Q: A glycine, with no side chain to cover it, lies within a helix at this site on bacterial 5-carboxymethyl-2-hydroxymuconate isomerase. How does a nanobody meet that surface?

The target sequence is: MPIITVSGIHNPSLDLNGLSKQIKRAVSGVGKLKLTEEQVTVFFPPDMNGIPHSEEIVVKIEGLFESPERTSAVRKTLANCVGAVVESFAREHLRHCRLIEVLVYEFRPATGFASIELKPEKEETQSD

The starting nanobody, numbered sequentially rather than by an antibody scheme, is: EVQLVESGGGLVQAGGSLRLSCVASGIDVRSSLLAWYRQPPGNERDWVATILKSAINYADSVKGRFTVSRDNAKNTLYLQMNSLEPEDTATYYCWDYFKKIWGQGTLVTVSS

Structure prediction before any mutation:
């Protein structure tokens, strides 16, 4: 399940939910990844020491499980299509942005991974 | 109802030029995340270029030789290919990332 972290956007009034949706759609469009939009998580962390203008955006794509179909060419396609979505957003909304970098990291789950699903419990209406 | 149709492929000598067209229906090329891909004979489809609004990016192998543009009135995406090399021989496809739709492709053959 890839996690996409978009750092460097400092204007909280921007439509980040829309950007997140477009990123997920772009990822799911890279067919060799075999990912649905629901399998992609996108975060927009704040920078507590950030400047008032977004001059540089760094996108980290992490937790992409290794597979034979996920070659370097496929990962480059992924970086470029996510990059295009972020670039389009920046050209429209982030006038001071001068650089966007997209970094794709492979992950081998055998090196350390756990997945814990929490299901909501139904509340019982009576005591013992 | 969403359709992408490529045209403009053909036989061209090395050093020559071609312009490919991708006519879209059921989508608006102004707001779609579109790409050109190519599939050389016996190989996988390779990314060539991507466009979303004013954001246009190219694969290193074609940068400076290929140019993507669009005609919004005709709802058409173009690929202008200059300084063609035999290695550019491939079937060229347009792709919509958001709708997950391929065109049927147009063959480009570059002879030496």
């Amino acid at each position: 399940m890839p996690i996409i972290t978009v750092s460097g956007i400092h204007n909280p009034s921007l439509d980040l939910n829309g950007l997140s949706k477009q990123i997920k759609r772009a990822v799911s469009g890279v067919g060799k990844l075999k990912l649905t939009e629901e399998q992609v998580t996108v975060f927009f962390p704040p920078d507590m020491n950030g400047i008032p203008h977004s001059e540089e955006i760094v996108v980290k794509i992490e937790g992409l499980f290794e597979s034979p179909e996920r070659t370097s060419a496929v990962r480059k396609t992924l970086a470029n299509c996510v990059g295009a979505v972020v670039e389009s957003f920046a050209r429209e909304h982030l006038r001071h942005c001068r650089l966007i970098e997209v970094l794709v990291y492979e992950f081998r789950p055998a090196t350390g991974f756990a997945s814990i699903e929490l299901k909501p419990e139904k509340e019982e209406t009576q005591s013992d | 109802e969403v359709q992408l149709v490529e045209s403009g492929g053909g036989l061209v000598q090395a050093g020559g030029s071609l312009r490919l067209s991708c006519v879209a229906s059921g989508i608006d090329v102004r707001s779609s995340l579109l790409a050109w891909y190519r599939q050389p004979p016996g190989n996988e489809r390779d990314w060539v270029a991507t466009i979303l609004k004013s954001a246009i990016n190219y694969a290193d192998s074609v940068k400076g030789r290929f140019t993507v543009s669009r005609d919004n009135a005709k709802n058409t995406l173009y690929l202008q290919m200059n300084s063609l090399e035999p290695e550019d021989t491939a079937t060229y496809y347009c792709w919509d990332y958001f709708k997950k739709i391929w065109g049927q492709g147009t063959l480009v053959t570059v002879s030496s």

A: Every structure and binding outcome here is computed, and none is measured. The binder's W95 rests on that glycine, G29, and hydrogen bonds to its backbone. The CDR3 loop lies mainly along this helix, while CDR2 meets a second helix around the target's A84 and S88.

Q: With the starting design as the parent sequence, take the swaps I56T and F98V. In CDR2, I56 grazes the target's E87; in CDR3, F98 packs against the target's Q22 and R25.

A: The modelled interface deteriorates sharply, and the mutant has no reliable pose. Valine may be too short to replace the ring, though either swap could be responsible.

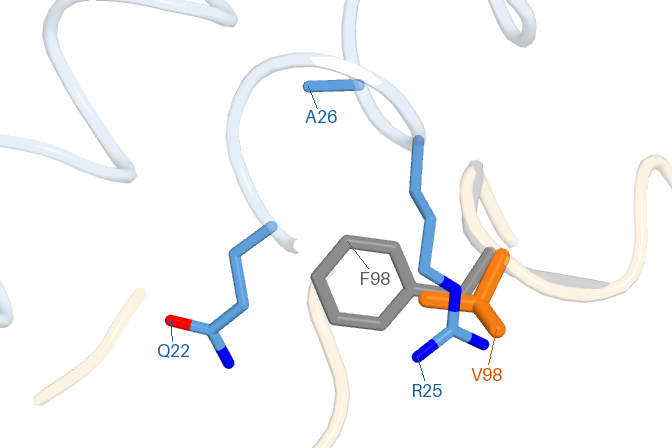
F98V laid onto the parent pose near Q22, R25 and A26, with the old side chain gray, the new one orange and target residues blue. In every panel, a dashed line is a polar contact in that particular model; the text goes by what most predictions agree on, which may be fewer bonds.

Q: What about L52N with I56F? The binder's L52, also in CDR2, lies against the target's V85 and S88.

A: This brings a large deterioration, with no dependable placement. A polar amide probably suits V85 less than leucine does, but the added bulk at 56 may also matter.

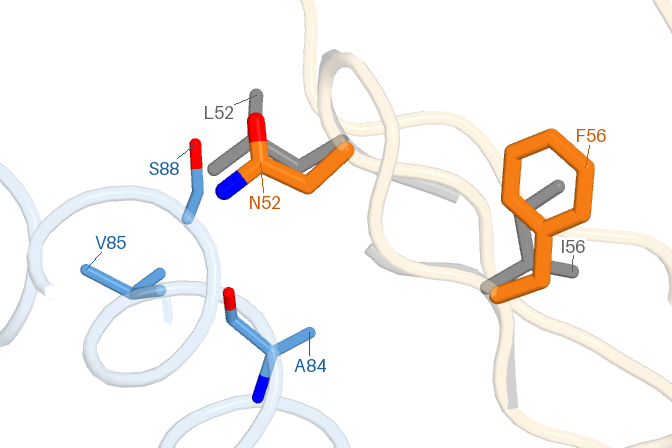
L52N and I56F laid onto the parent pose near A84, V85 and S88.

Q: And S54I with A55P? In CDR2, S54 brushes the target's R91, and A55 sits against E87 and S88.

A: The modelled interface deteriorates, and the pose becomes uncertain. Proline could distort the loop, or isoleucine could crowd it.

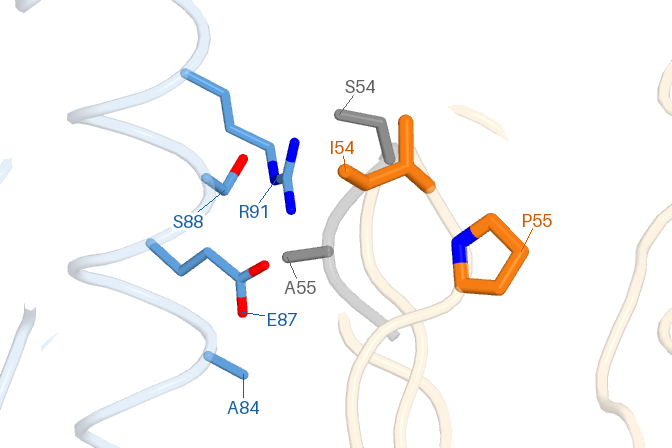
A55P and S54I laid onto the parent pose near A84, E87, S88 and R91.

Q: How does Y97K fare with F98L? In CDR3, Y97 covers the target's G29 and C81, next to F98 on Q22 and R25.

A: The modelled interface deteriorates badly, leaving no convincing pose. Two rings go at once, and lysine brings charge to an uncharged patch, so both swaps are suspect.

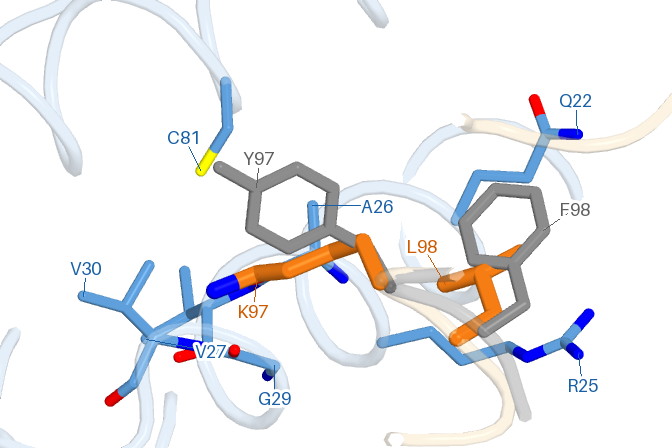
Y97K and F98L laid onto the parent pose near Q22, R25, G29 and C81.

Q: Consider K53S with A55D. The binder's K53 forms a salt bridge with the target's E92, and A55 touches E87 and S88.

A: The result is a steep deterioration, without a trustworthy pose. The salt bridge is removed and aspartate may be repelled by E87; this mutant cannot separate those effects.

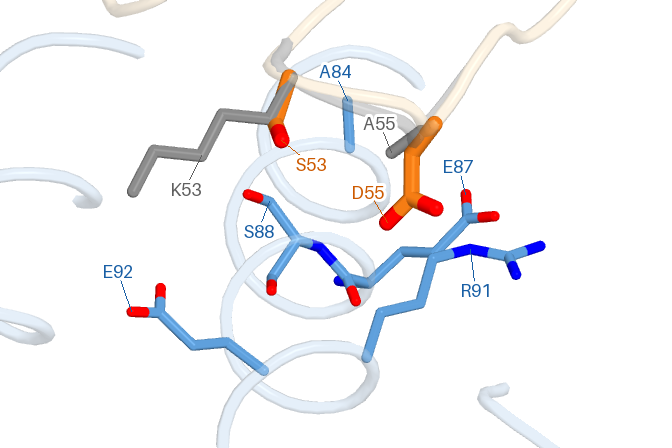
A55D and K53S laid onto the parent pose near E87, S88 and E92.

Q: What does Y97F do alone, at the ring covering G29 and C81?

A: The modelled interface improves greatly, and this mutant becomes the parent sequence. F97 keeps both contacts and adds the target's V30, while the binder's A55 gains A84. Only a hydroxyl is removed, which suggests that this largely nonpolar patch is a costly place to bury one.

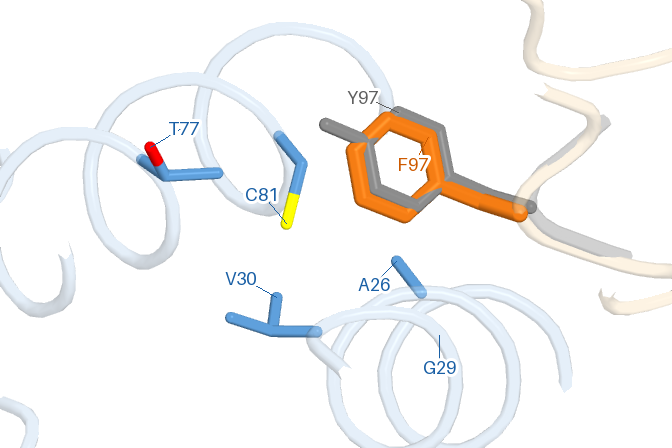
Y97F beside A26, G29, V30 and C81.

Q: And F98I alone, replacing the ring against Q22 and R25?

A: The modelled interface deteriorates markedly, and no firm pose emerges. Isoleucine is hydrophobic too, so shape probably matters: a flat ring can lie along the long glutamine and arginine side chains as a short, branched one cannot.

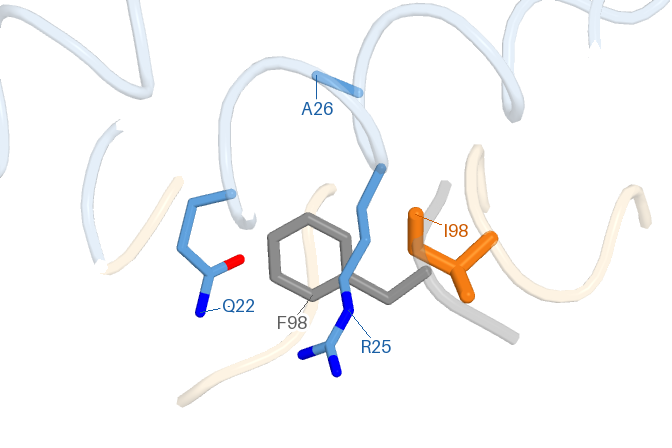
F98I beside Q22, R25 and A26.

Q: Take S54D with F97D. S54 skims the target's R91, and F97 lies over G29, V30 and C81.

A: There is a severe deterioration, and the binder cannot be placed with confidence. A carboxylate on the nonpolar patch is the likelier cause, although S54D may contribute.

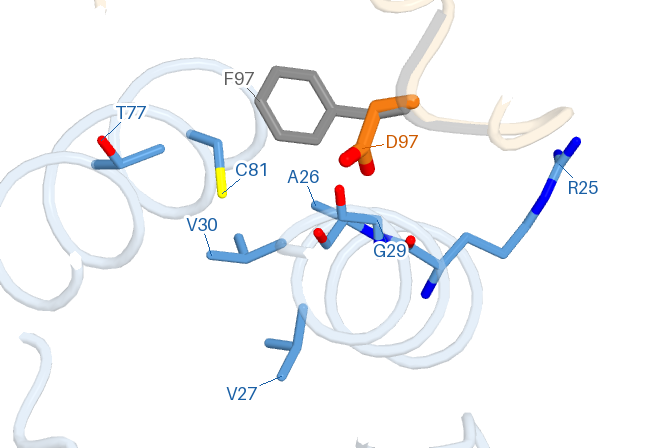
F97D laid onto the parent pose near G29, V30 and C81.

Q: What of L52T with F98L, where L52 meets V85 and S88, and F98 meets Q22 and R25?

A: The modelled interface deteriorates heavily, with no settled pose. Both side chains shrink, plausibly weakening the packing on both helices.

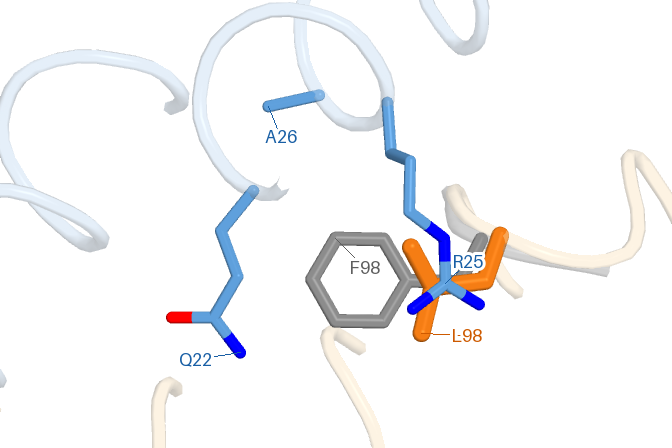
F98L laid onto the parent pose near Q22, R25 and A26.

Q: How about N57V with F98W? In CDR2, N57 now only grazes the target's A84 and E87, while F98 rests on Q22 and R25.

A: The modelled interface improves, and both swaps enter the parent sequence. V57 packs against N80 and A84, and W98 keeps the old ring's partners. The binder's L33 gains V85, its T50 gains C81, and F97 trades V30 for A26. Fuller packing may explain the gain, but neither swap can claim it alone.

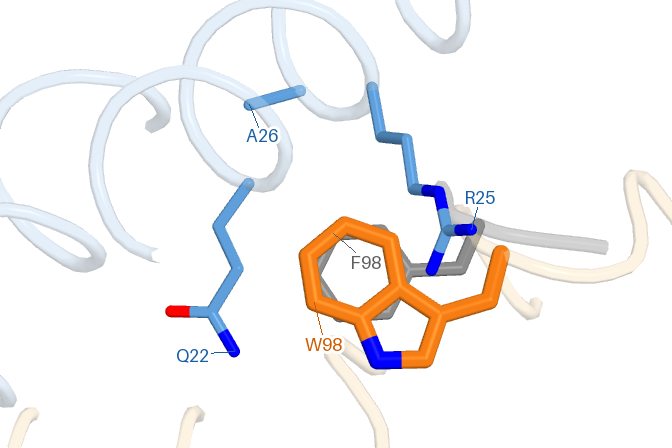
F98W beside Q22, R25 and A26.

Q: Next, K53S with V57R. K53 pairs with the target's E92, and V57 sits on N80 and A84.

A: With these the modelled interface improves, and both are carried forward. R57 retains the packing and adds a hydrogen bond to N80, while S53 only brushes S88. The new bond may offset the lost salt bridge, which this mutant does without.

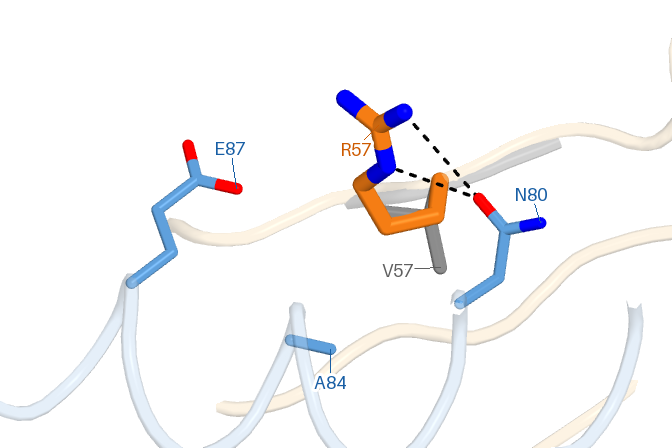
V57R beside N80, A84 and E87.

Q: What happens with A55G and W98Y? A55 nestles against A84, E87 and S88, and W98 against Q22 and R25.

A: A large deterioration follows, with no credible pose. Glycine removes a packing methyl and may loosen CDR2, while tyrosine offers a smaller ring with a hydroxyl. Either could be the cause.

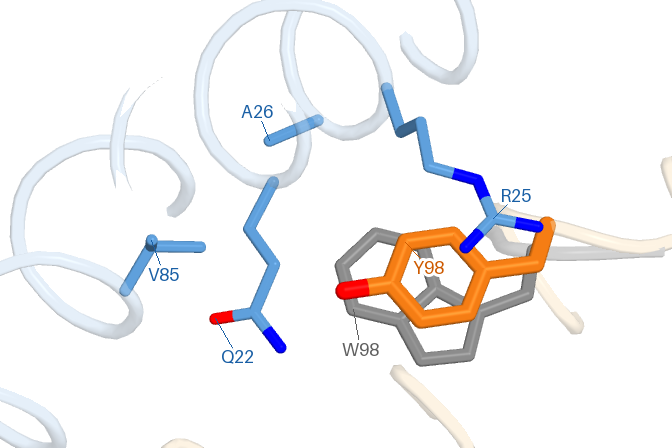
W98Y laid onto the parent pose near Q22, R25 and A26.

Q: Suppose F97Y and W98F restore the starting rings. F97 currently touches A26, G29 and C81, and W98 touches Q22 and R25.

A: The modelled interface deteriorates substantially. Y97 lies on G29, V30 and C81, F98 keeps Q22 and R25, and the binder's framework residue W47 loses C81. Such modest shifts explain little, though the result fits the earlier preference for no hydroxyl at 97.

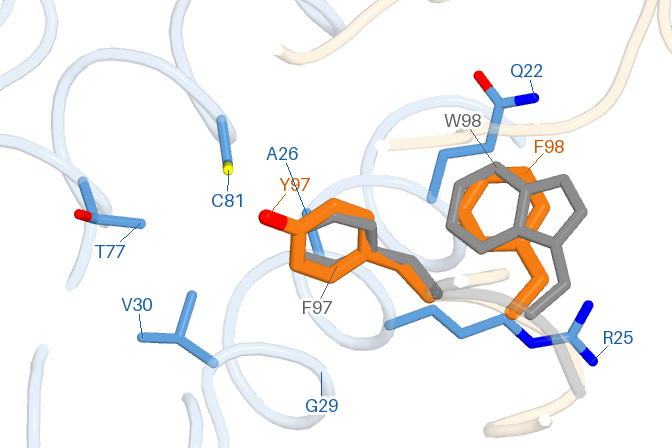
F97Y and W98F beside Q22, R25, G29 and C81.

Q: And R57K with F97L? R57 hydrogen bonds to N80 and packs on N80 and A84; F97 covers A26, G29 and C81.

A: The modelled interface holds about level, so the parent sequence stays. K57 keeps the packing and exchanges the hydrogen bond for a salt bridge with E87. L97 keeps G29 and C81, and W98 gains a hydrogen bond to the Q22 backbone, but W47 loses C81 and A55 loses S88. Position 97 seems to need nonpolar bulk more than a ring.

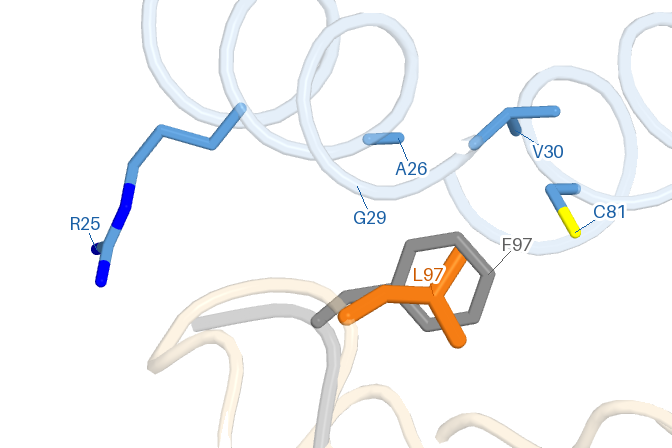
F97L beside A26, G29 and C81.

Q: What if R57K, at that N80 and A84 contact, accompanies L52Y, where leucine lies on V85 and S88?

A: The modelled interface is essentially unchanged, and neither swap is kept. Y52 retains leucine's partners, adds A84 and Q22, and hydrogen bonds to Q22. K57 again pairs with E87, and the same W47 and A55 contacts disappear. Gains and losses may simply cancel.

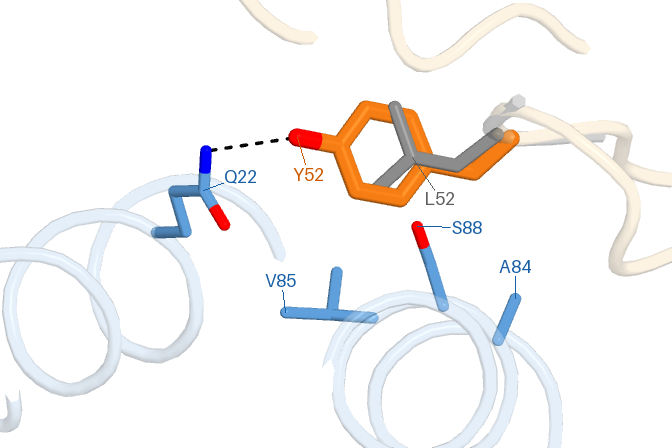
L52Y beside Q22, A84, V85 and S88.

Q: Take R57Q with F97Y, changing the arginine on N80 and A84 and the ring on A26, G29 and C81.

A: The modelled interface deteriorates strongly, and no pose is reliable. The hydroxyl at 97 is again a suspect, though glutamine also gives up arginine's reach and charge.

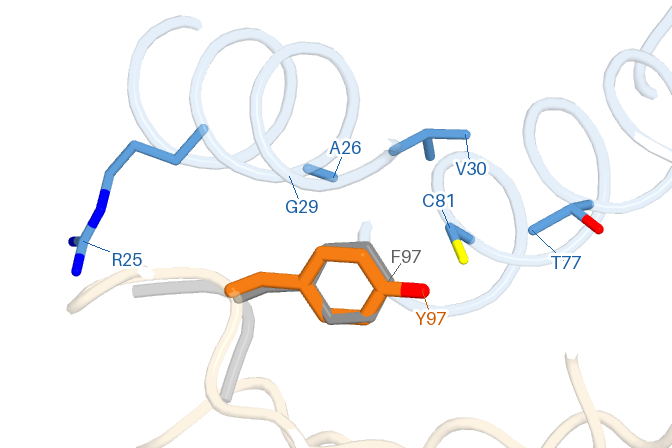
F97Y beside A26, G29, V30 and C81.

Q: How do W95F and F97R fare? W95 rests on G29 and bonds to its backbone, and F97 spans A26, G29 and C81.

A: They bring a major deterioration and leave the placement uncertain. Phenylalanine lacks tryptophan's hydrogen bond donor, and arginine puts charge on the nonpolar patch; both could hurt.

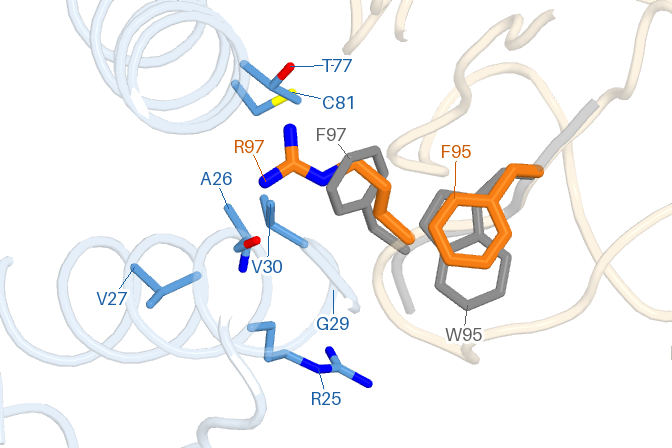
F97R and W95F laid onto the parent pose near A26, G29 and C81.

Q: And R57S alone, where arginine bonds to N80 and packs on N80 and A84?

A: The modelled interface deteriorates sharply. S57 still touches N80 but loses the hydrogen bond and A84. Serine is probably too small to cover both residues, as valine, lysine and arginine do.

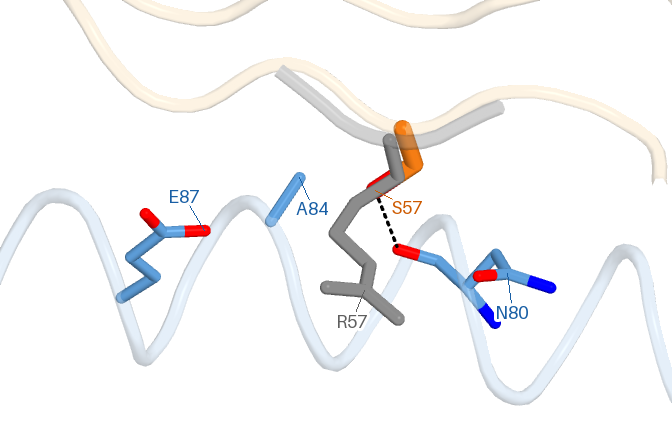
R57S beside N80, A84 and E87.

Q: Which design comes out best overall?

A: The one carrying K53S, N57R, Y97F and F98W. Its modelled interface is greatly improved over the start and is predicted with confidence.

Its sequence is: EVQLVESGGGLVQAGGSLRLSCVASGIDVRSSLLAWYRQPPGNERDWVATILSSAIRYADSVKGRFTVSRDNAKNTLYLQMNSLEPEDTATYYCWDFWKKIWGQGTLVTVSS

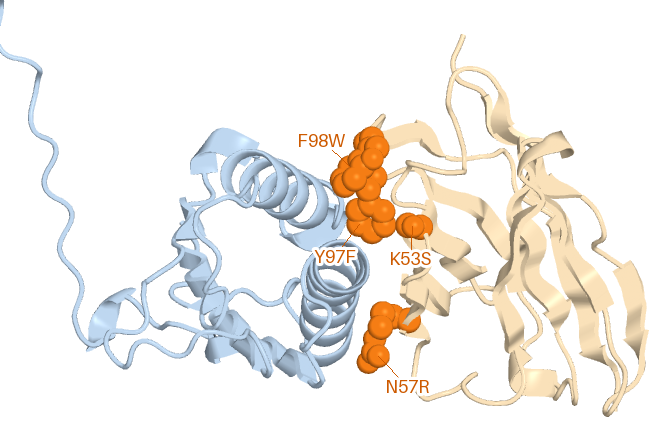
The final complex, with the target pale blue, the binder pale orange and side chains that differ from the start as orange spheres.

Q: What does this target want from a binder?

A: In CDR3, the predictions favor an uncharged, hydroxyl-free side chain at 97 over the target's G29 and C81: phenylalanine, or perhaps leucine. At 98 they favor tryptophan or phenylalanine against Q22 and R25. The binder's W95 on G29, K100 hydrogen bonded to S28, and framework E44 paired with K32 persist from the start, though none is tested alone.

In CDR2, they favor arginine, or possibly lysine, at 57 across the target's N80 and A84, leucine or tyrosine at 52 against V85, and alanine at 55. The salt bridge from 53 appears dispensable.

The clearest things to avoid are tyrosine at 97, isoleucine at 98 and serine at 57. Charge at 97, other aliphatic residues at 98, small polar residues at 52 and replacements for A55 also fare poorly in the predictions, but are seen only alongside a second swap.